Researcher: The target is a ThiS family protein from Moorella: MKVHVNFYGFLQAAAGTMKVILDLEAPANLVALWQQLAVRYPQLDGKDPAAILAVSLNGRRLGPEQWDDIYLRDGDQVDIFSIMSGG

The starting design is an 86-residue minibinder: NHPSRRFARRHLKFFLKGAKELVRKGRFTVDDVIEIWLEHYGFSPEKIEDLIAKVRRESAGLSLEEKLRVLSEGLYEFVDENFPGD

The two are predicted to dock like this:
Amino acid sequence: MKVHVNFYGFLQAAAGTMKVILDLEAPANLVALWQQLAVRYPQLDGKDPAAILAVSLNGRRLGPEQWDDIYLRDGDQVDIFSIMSGG
Amino acid sequence: NHPSRRFARRHLKFFLKGAKELVRKGRFTVDDVIEIWLEHYGFSPEKIEDLIAKVRRESAGLSLEEKLRVLSEGLYEFVDENFPGD
């Protein structure tokens, strides 16, 4: 499945891009999405996503407690925003 | 356990810059912004709901830009009331 990821704020600099389309093997949740992003963008690795990210799925905010339970679908749009100030 | 008021106000300034943009783009609501900020600092659900209710009342019937101003003012006031001085 293809998932559209938009990066905002500090995450744009860390990823080196404003957006990416990921090809994920179903089934995949937001935890799996982040794991693949951390492999692809090493500057994201080692960070605790629950502590630093706000995530919106198709315009709906998902708290960290939901990331393991909500499964992605082909064509989903995920917006990722850093809560921490850019350095 | 909270940082100084000065640090929190500085962090809030940078946070709001990005957060308001996302509200304007329809990616987050005003309520989402309050939840994100207060949850990050570990404030109780009760405090979160109280601030949400206050901002909703004060911004009722206002334009989006005026709602964002009320949001910002509410968060800065919250920082002044709930983070230590010095």

Where do they meet?

Modeller: All structures and binding effects here are computed predictions, not experimental measurements. The binder uses its first two helices and the loop between them to cover a target sheet that includes Y8, A54, V55, S56, D79 and F81, along with the target's loop residues R61 and I83. Helix 1 lies toward the target's Y8, F81 and C-terminal tail, while helix 2 passes its R61.

Researcher: The first edit is H40F. In helix 2, H40 hydrogen-bonds to the backbone of target A51 and rests on target I83. What happens?

Modeller: Predicted binding is stronger, and this variant becomes the running best. F40 gives up the hydrogen bond but lies against both I83 and M84 of the target. A nonpolar ring probably suits these greasy side chains better than histidine does.

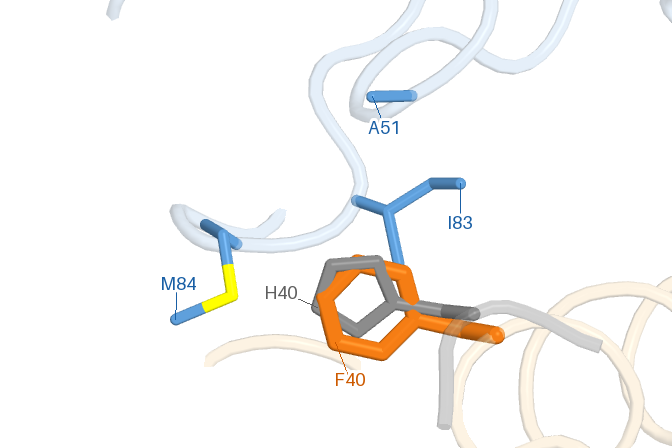
H40F beside target A51, I83 and M84, with the old side chain gray, the new one orange and target residues blue. Each close-up shows one of several predicted models, with close polar atoms joined by dashes; the text goes by what most predictions agree on, which may be fewer bonds.

Researcher: What about R27T+I36R? The binder's loop residue R27 forms a salt bridge with target D79 and a backbone hydrogen bond to target S56. I36, in helix 2, contacts target A54, R61 and I83.

Modeller: Predicted affinity falls sharply, and no reliable bound arrangement emerges. Threonine cannot keep the salt bridge, and arginine brings a positive charge into a largely nonpolar spot beside target R61. Either could be responsible.

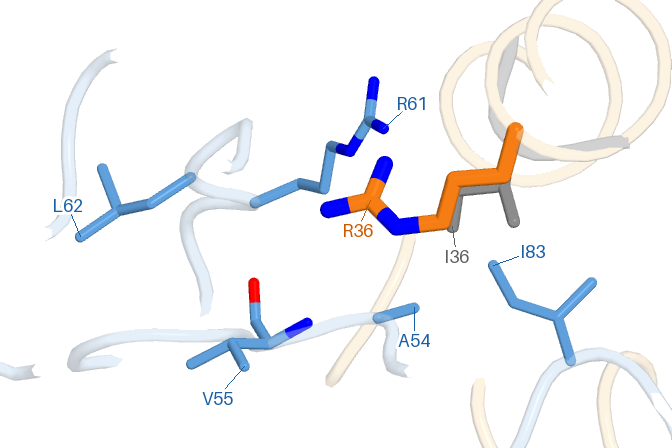
I36R, overlaid on the earlier design's pose, with target A54, V55, R61, L62 and I83.

Researcher: In F7D+D32K, helix 1 changes at F7, which only grazes target M84, and helix 2 at D32, which lies against target R61.

Modeller: That is expected to be a much weaker binder, with its placement uncertain. Lysine may repel the target's arginine, while aspartate may destabilize helix 1. The pair doesn't separate those effects.

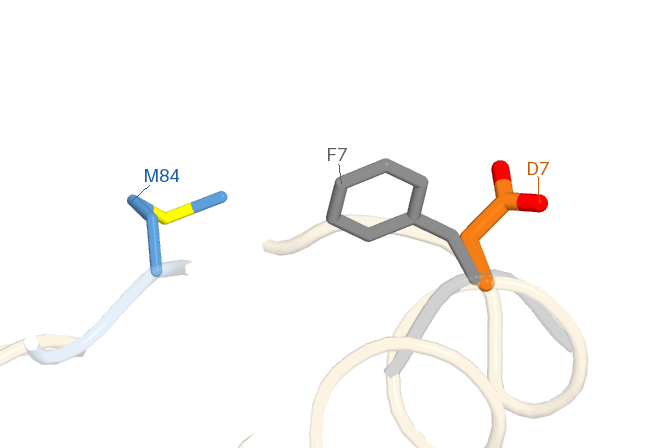
F7D, overlaid on the earlier design's pose, near target M84.

Researcher: And F15R+E35D? F15 in helix 1 sits on target F81 and I83, and E35 in helix 2 has a salt bridge to target R61.

Modeller: Predicted binding is far weaker, and the complex has no dependable geometry. Burying arginine against those hydrophobic residues would be costly, and the shorter aspartate might not reach R61. Both explanations remain open.

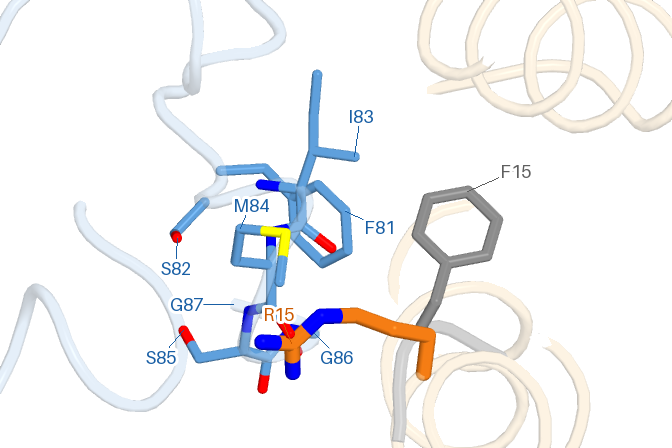
F15R, overlaid on the earlier design's pose, with target F81 and the stretch from S82 to G87.

Researcher: Next is H11F+I36V. H11, in helix 1, hydrogen-bonds to the backbone of target I83 and touches target M84. I36 meets target A54, R61 and I83.

Modeller: There is a large fall in predicted affinity, and the binder finds no convincing position. Phenylalanine cannot make that hydrogen bond, and valine fills less space than isoleucine. One loss or both may matter.

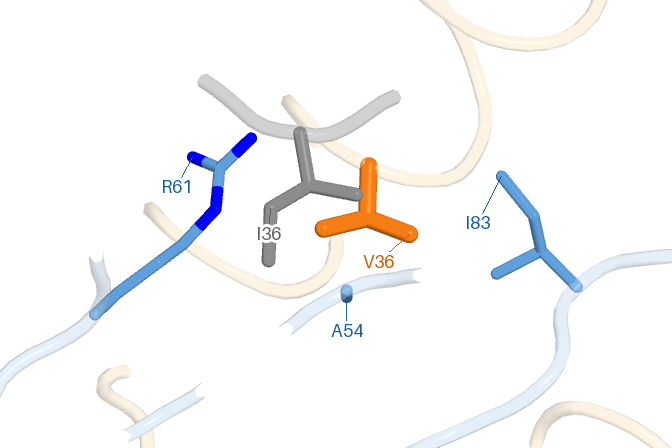
I36V with target A54, R61 and I83.

Researcher: How does A19T+I36L fare? A19 in helix 1 just brushes target F81, and I36 has the same three partners.

Modeller: The variant is expected to bind much more weakly. T19 now presses on target F81, while L36 keeps target A54 and R61 but loses I83. Binder H11 also loses target M84, and binder F28 loses target V55. This suggests a shifted fit, caused by threonine's added bulk, leucine's different branching, or both.

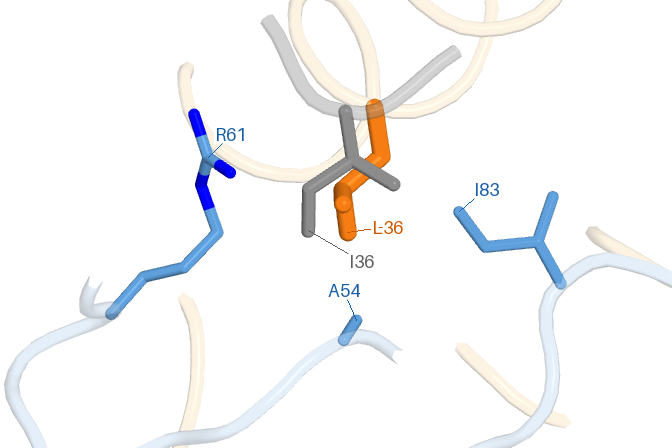
I36L with target A54, R61 and I83.

Researcher: What does L22V do? L22, in helix 1, rests on the target's aromatic Y8 and F81.

Modeller: Predicted binding is weaker. V22 keeps both partners, while binder A19 gains contact with target F81 and binder K25 with target Y8. The shorter valine may cover the rings less well in this setting, but the contacts show no clear cause.

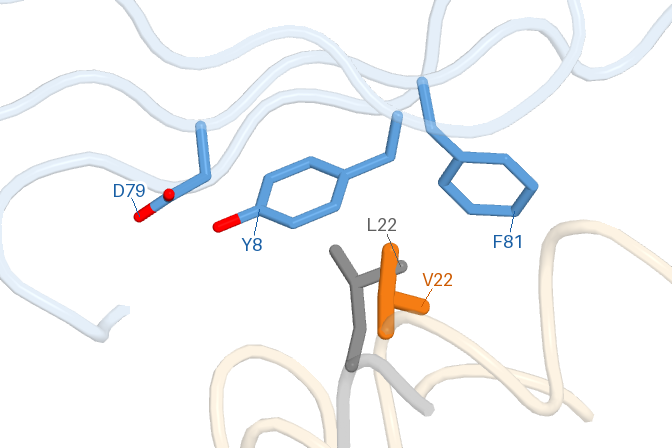
L22V with target Y8, D79 and F81.

Researcher: D32E lengthens the binder acid that lies against target R61. What is the result?

Modeller: Predicted affinity drops steeply, and the binding mode becomes uncertain. Since the charge is unchanged, the likely problem is that the extra methylene fits poorly beside the arginine.

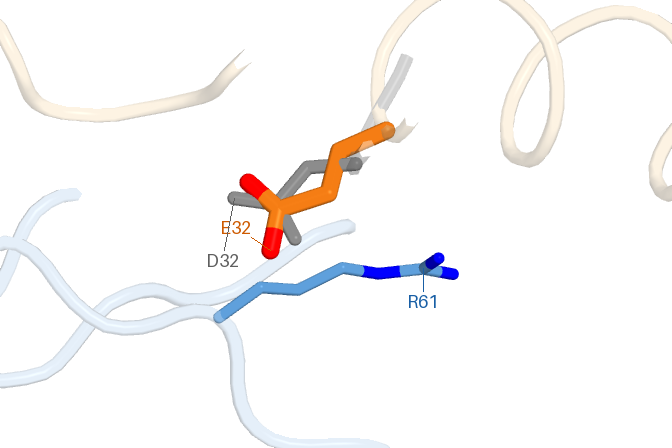
D32E next to target R61.

Researcher: Consider H11I, at the histidine that bonds to the backbone of target I83 and contacts target M84.

Modeller: A much weaker binder is expected, with no trustworthy placement on the target. Isoleucine is hydrophobic like those target residues, but its side chain cannot hydrogen-bond. Histidine's bond and flat shape may help locate helix 1.

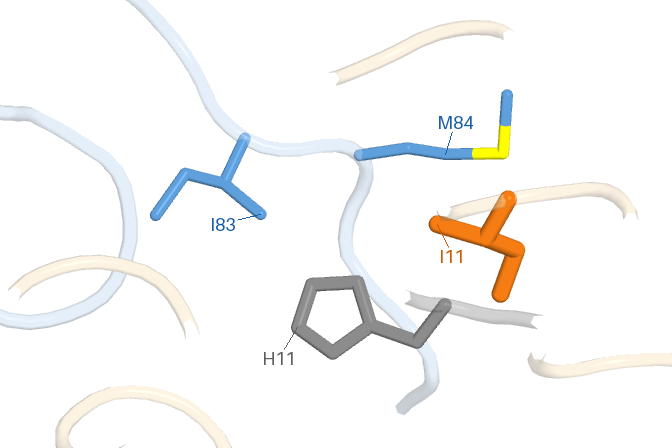
H11I with target I83 and M84.

Researcher: Now E39Q. E39, in helix 2, makes another salt bridge to target R61.

Modeller: Predicted binding becomes much weaker. Q39 still hydrogen-bonds to R61, and new contacts appear from binder E21 and K25 to target Y8 and from binder L22 to target D79. These apparently do not make up for the lost charge pairing.

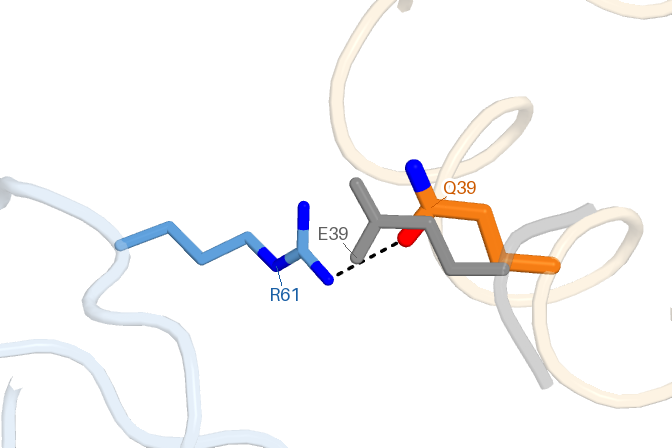
E39Q next to target R61.

Researcher: And E39L, at that same salt bridge to target R61?

Modeller: Predicted affinity falls, though less than with glutamine. L39 hardly reaches R61. Both replacements remove the negative charge, which suggests that it matters here. The contacts don't explain why leucine costs less.

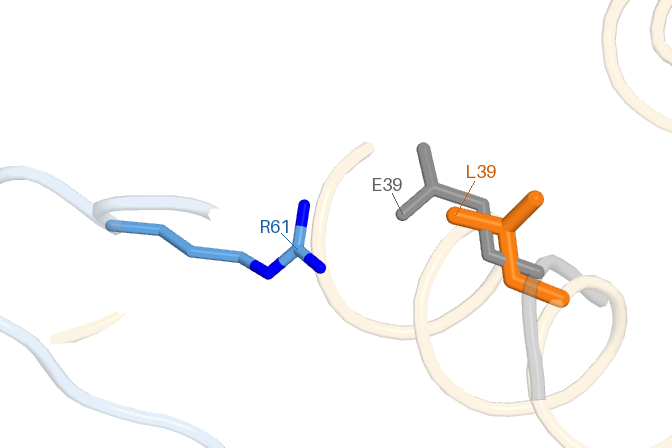
E39L next to target R61.

Researcher: What about G18T? G18, in helix 1, makes only glancing contact with target F81 and G86.

Modeller: This is expected to be a stronger binder, and it becomes the running best, carrying H40F with it. T18 settles against target F81, and binder H11 adds packing against target I83. Threonine probably fills space that glycine leaves empty beside the aromatic ring.

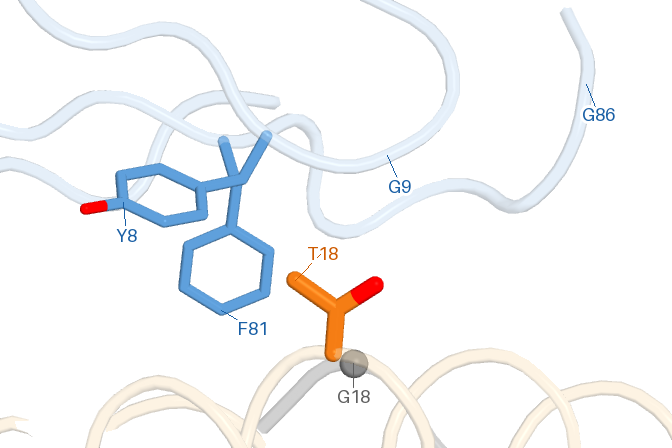
G18T with target Y8, G9, F81 and G86.

Researcher: D31E changes a helix 2 residue that has no persistent contact with the target.

Modeller: Predicted binding is essentially unchanged, so the running best keeps D31. E31 makes no lasting contact either. Away from the target, there is presumably room for a longer acid.

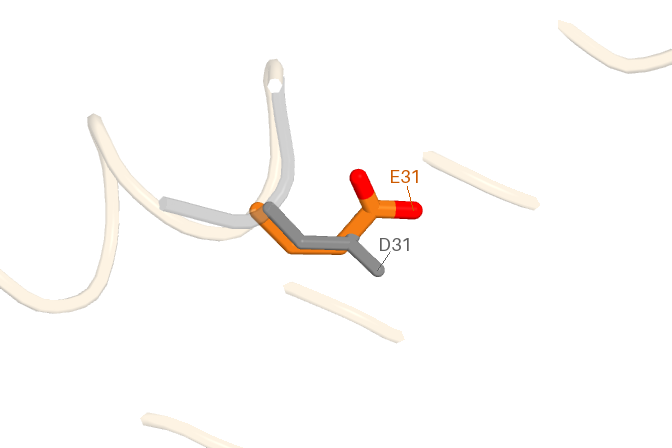
D31E, with no target residue close enough to be drawn.

Researcher: How about H11D? H11 now lies against target I83 and M84 and still bonds to the I83 backbone.

Modeller: Predicted affinity falls a long way. D11 loses the hydrogen bond and scarcely meets either residue. With both isoleucine and aspartate faring poorly, the position seems to need histidine's combination of a ring and a hydrogen-bonding group.

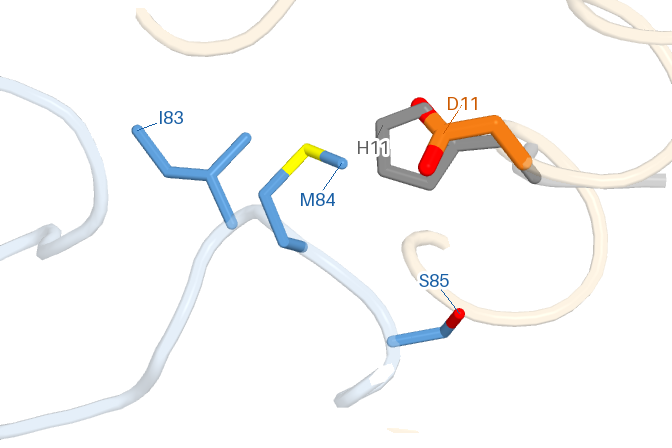
H11D with target I83, M84 and S85.

Researcher: E35D+I36F alters neighbours in helix 2: E35, paired with target R61, and I36, nestled among target A54, R61 and I83.

Modeller: The expectation is a far weaker binder, and its position cannot be assigned with confidence. The ring may crowd the site, or the shortened acid may miss R61. Neither edit is seen alone, so the cause is unresolved.

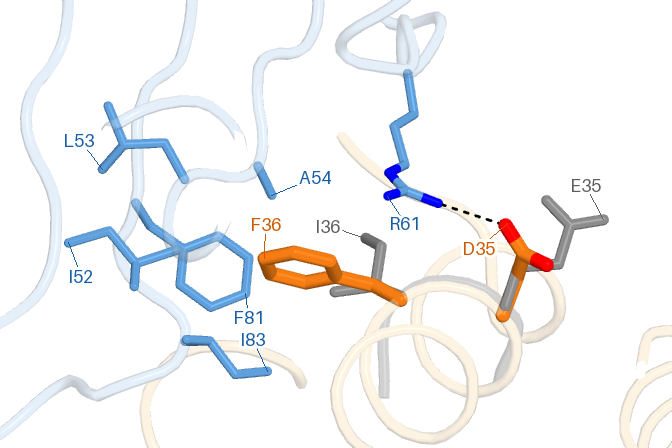
I36F and E35D with target I52, L53, A54, R61, F81 and I83.

Researcher: Then F40M, at the binder ring that covers target I83 and M84?

Modeller: Predicted binding is much weaker. M40 touches the same two residues, but binder H11 loses its packing on target I83, while binder T18 picks up target Y8. Phenylalanine outdoes both polar histidine and flexible methionine, so a rigid, nonpolar ring probably fits best.

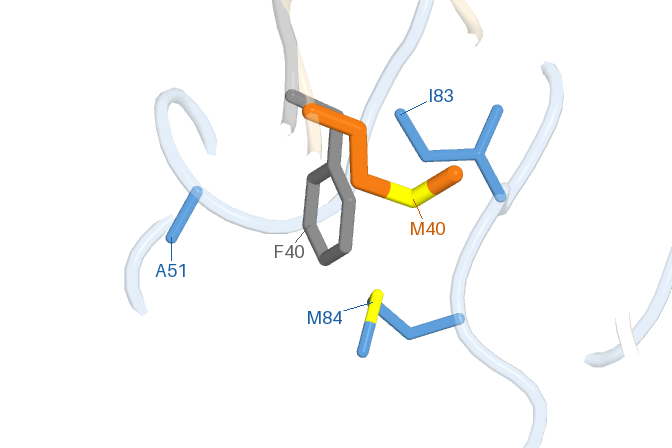
F40M with target A51, I83 and M84.

Researcher: What happens with D32T, where the binder's aspartate rests on target R61?

Modeller: Predicted affinity falls substantially. T32 still touches R61, but binder F28 loses target V55. Threonine branches close to the backbone, which may disturb helix 2 or the seating of F28.

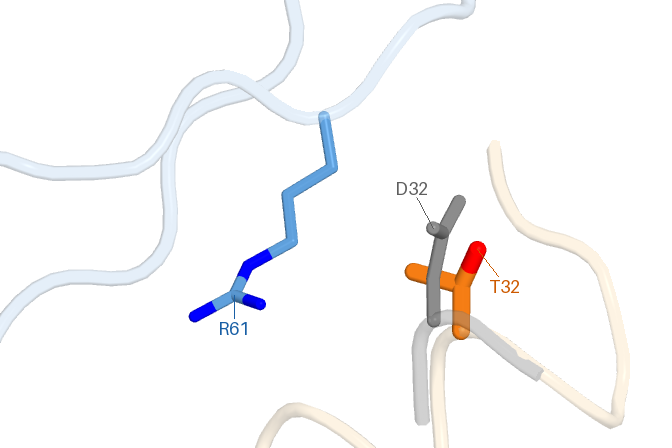
D32T next to target R61.

Researcher: And D32N, at the same contact with target R61?

Modeller: Predicted binding stays about level, and the running best retains D32. N32 keeps the contact, and binder T18 gains target Y8. Asparagine is neutral but shaped like aspartate, whereas glutamate and threonine differ in shape. Geometry therefore seems to count for more than negative charge here.

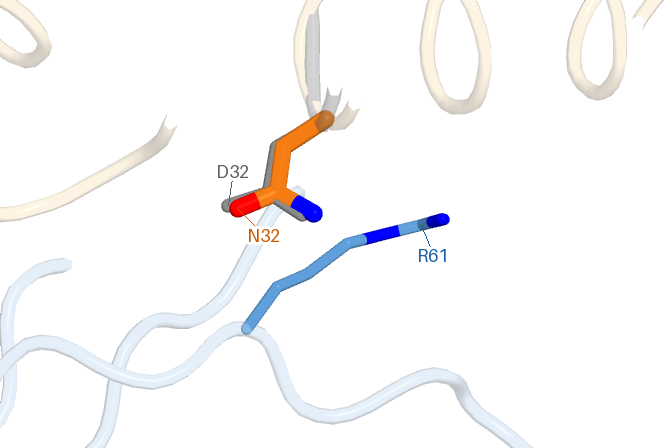
D32N next to target R61.

Researcher: K20I+L22V changes helix 1 at K20, which has no stable target contact, and at L22, which sits on target Y8 and F81.

Modeller: Predicted affinity rises, making this the running best. I20 stays clear of the target, V22 keeps both aromatic partners, and binder T18 gains target Y8. That gain also appears with F40M and D32N, so it is not a sufficient explanation. L22V alone weakens predicted binding in the earlier design with G18. Valine may work better beside T18, or I20 may help through the binder's own packing, but neither edit can be credited separately.

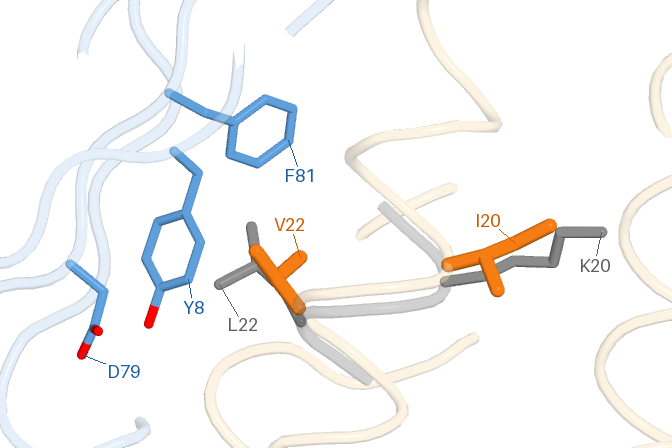
L22V and K20I with target Y8, D79 and F81.

Researcher: Which design is best overall?

Modeller: It is the one carrying G18T+K20I+L22V+H40F: NHPSRRFARRHLKFFLKTAIEVVRKGRFTVDDVIEIWLEFYGFSPEKIEDLIAKVRRESAGLSLEEKLRVLSEGLYEFVDENFPGD

Its predicted binding is far stronger than that of the starting design, and its interface is modelled with confidence. In this complex, binder T18 touches target Y8, F81 and G87 and hydrogen-bonds to the backbone of target G86. Binder E21 also rests on target Y8.

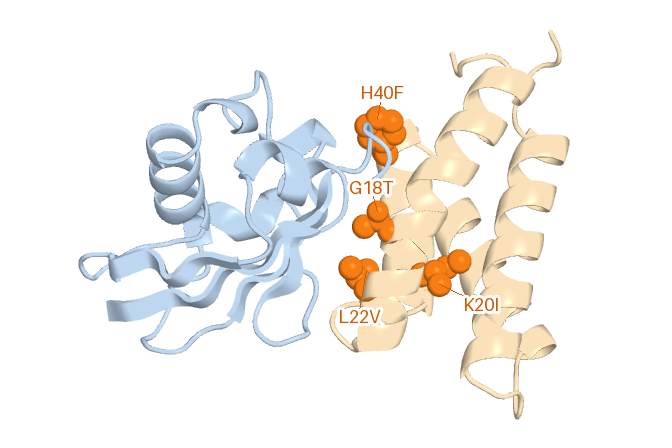
The whole final complex, with the target pale blue, the binder pale orange and side chains that differ from the start as orange spheres.

Researcher: What does this target want from a binder?

Modeller: The predictions favor close-fitting, mostly nonpolar cover over the target's Y8, F81, I83 and M84. On the binder, that means phenylalanine at 40, threonine rather than glycine at 18, and an aliphatic residue at 22, with valine favored only alongside T18 and I20. They also favor histidine at binder position 11, bonded to the target's I83 backbone.

Around target R61, the favored binder residues are glutamate at 39 and a short aspartate or asparagine at 32. The binder's F15 and I36 supply hydrophobic packing, and its R27 and E35 pair with target D79 and R61. These look worth keeping, though they are only ever changed in pairs of edits. Binder F28 contacts the target's sheet broadly but is never varied.

The predictions argue against neutralizing binder position 39, lengthening or branching 32 as glutamate and threonine do, replacing the rings at 11 or 40, and probably putting positive charge into the hydrophobic patch or beside target R61.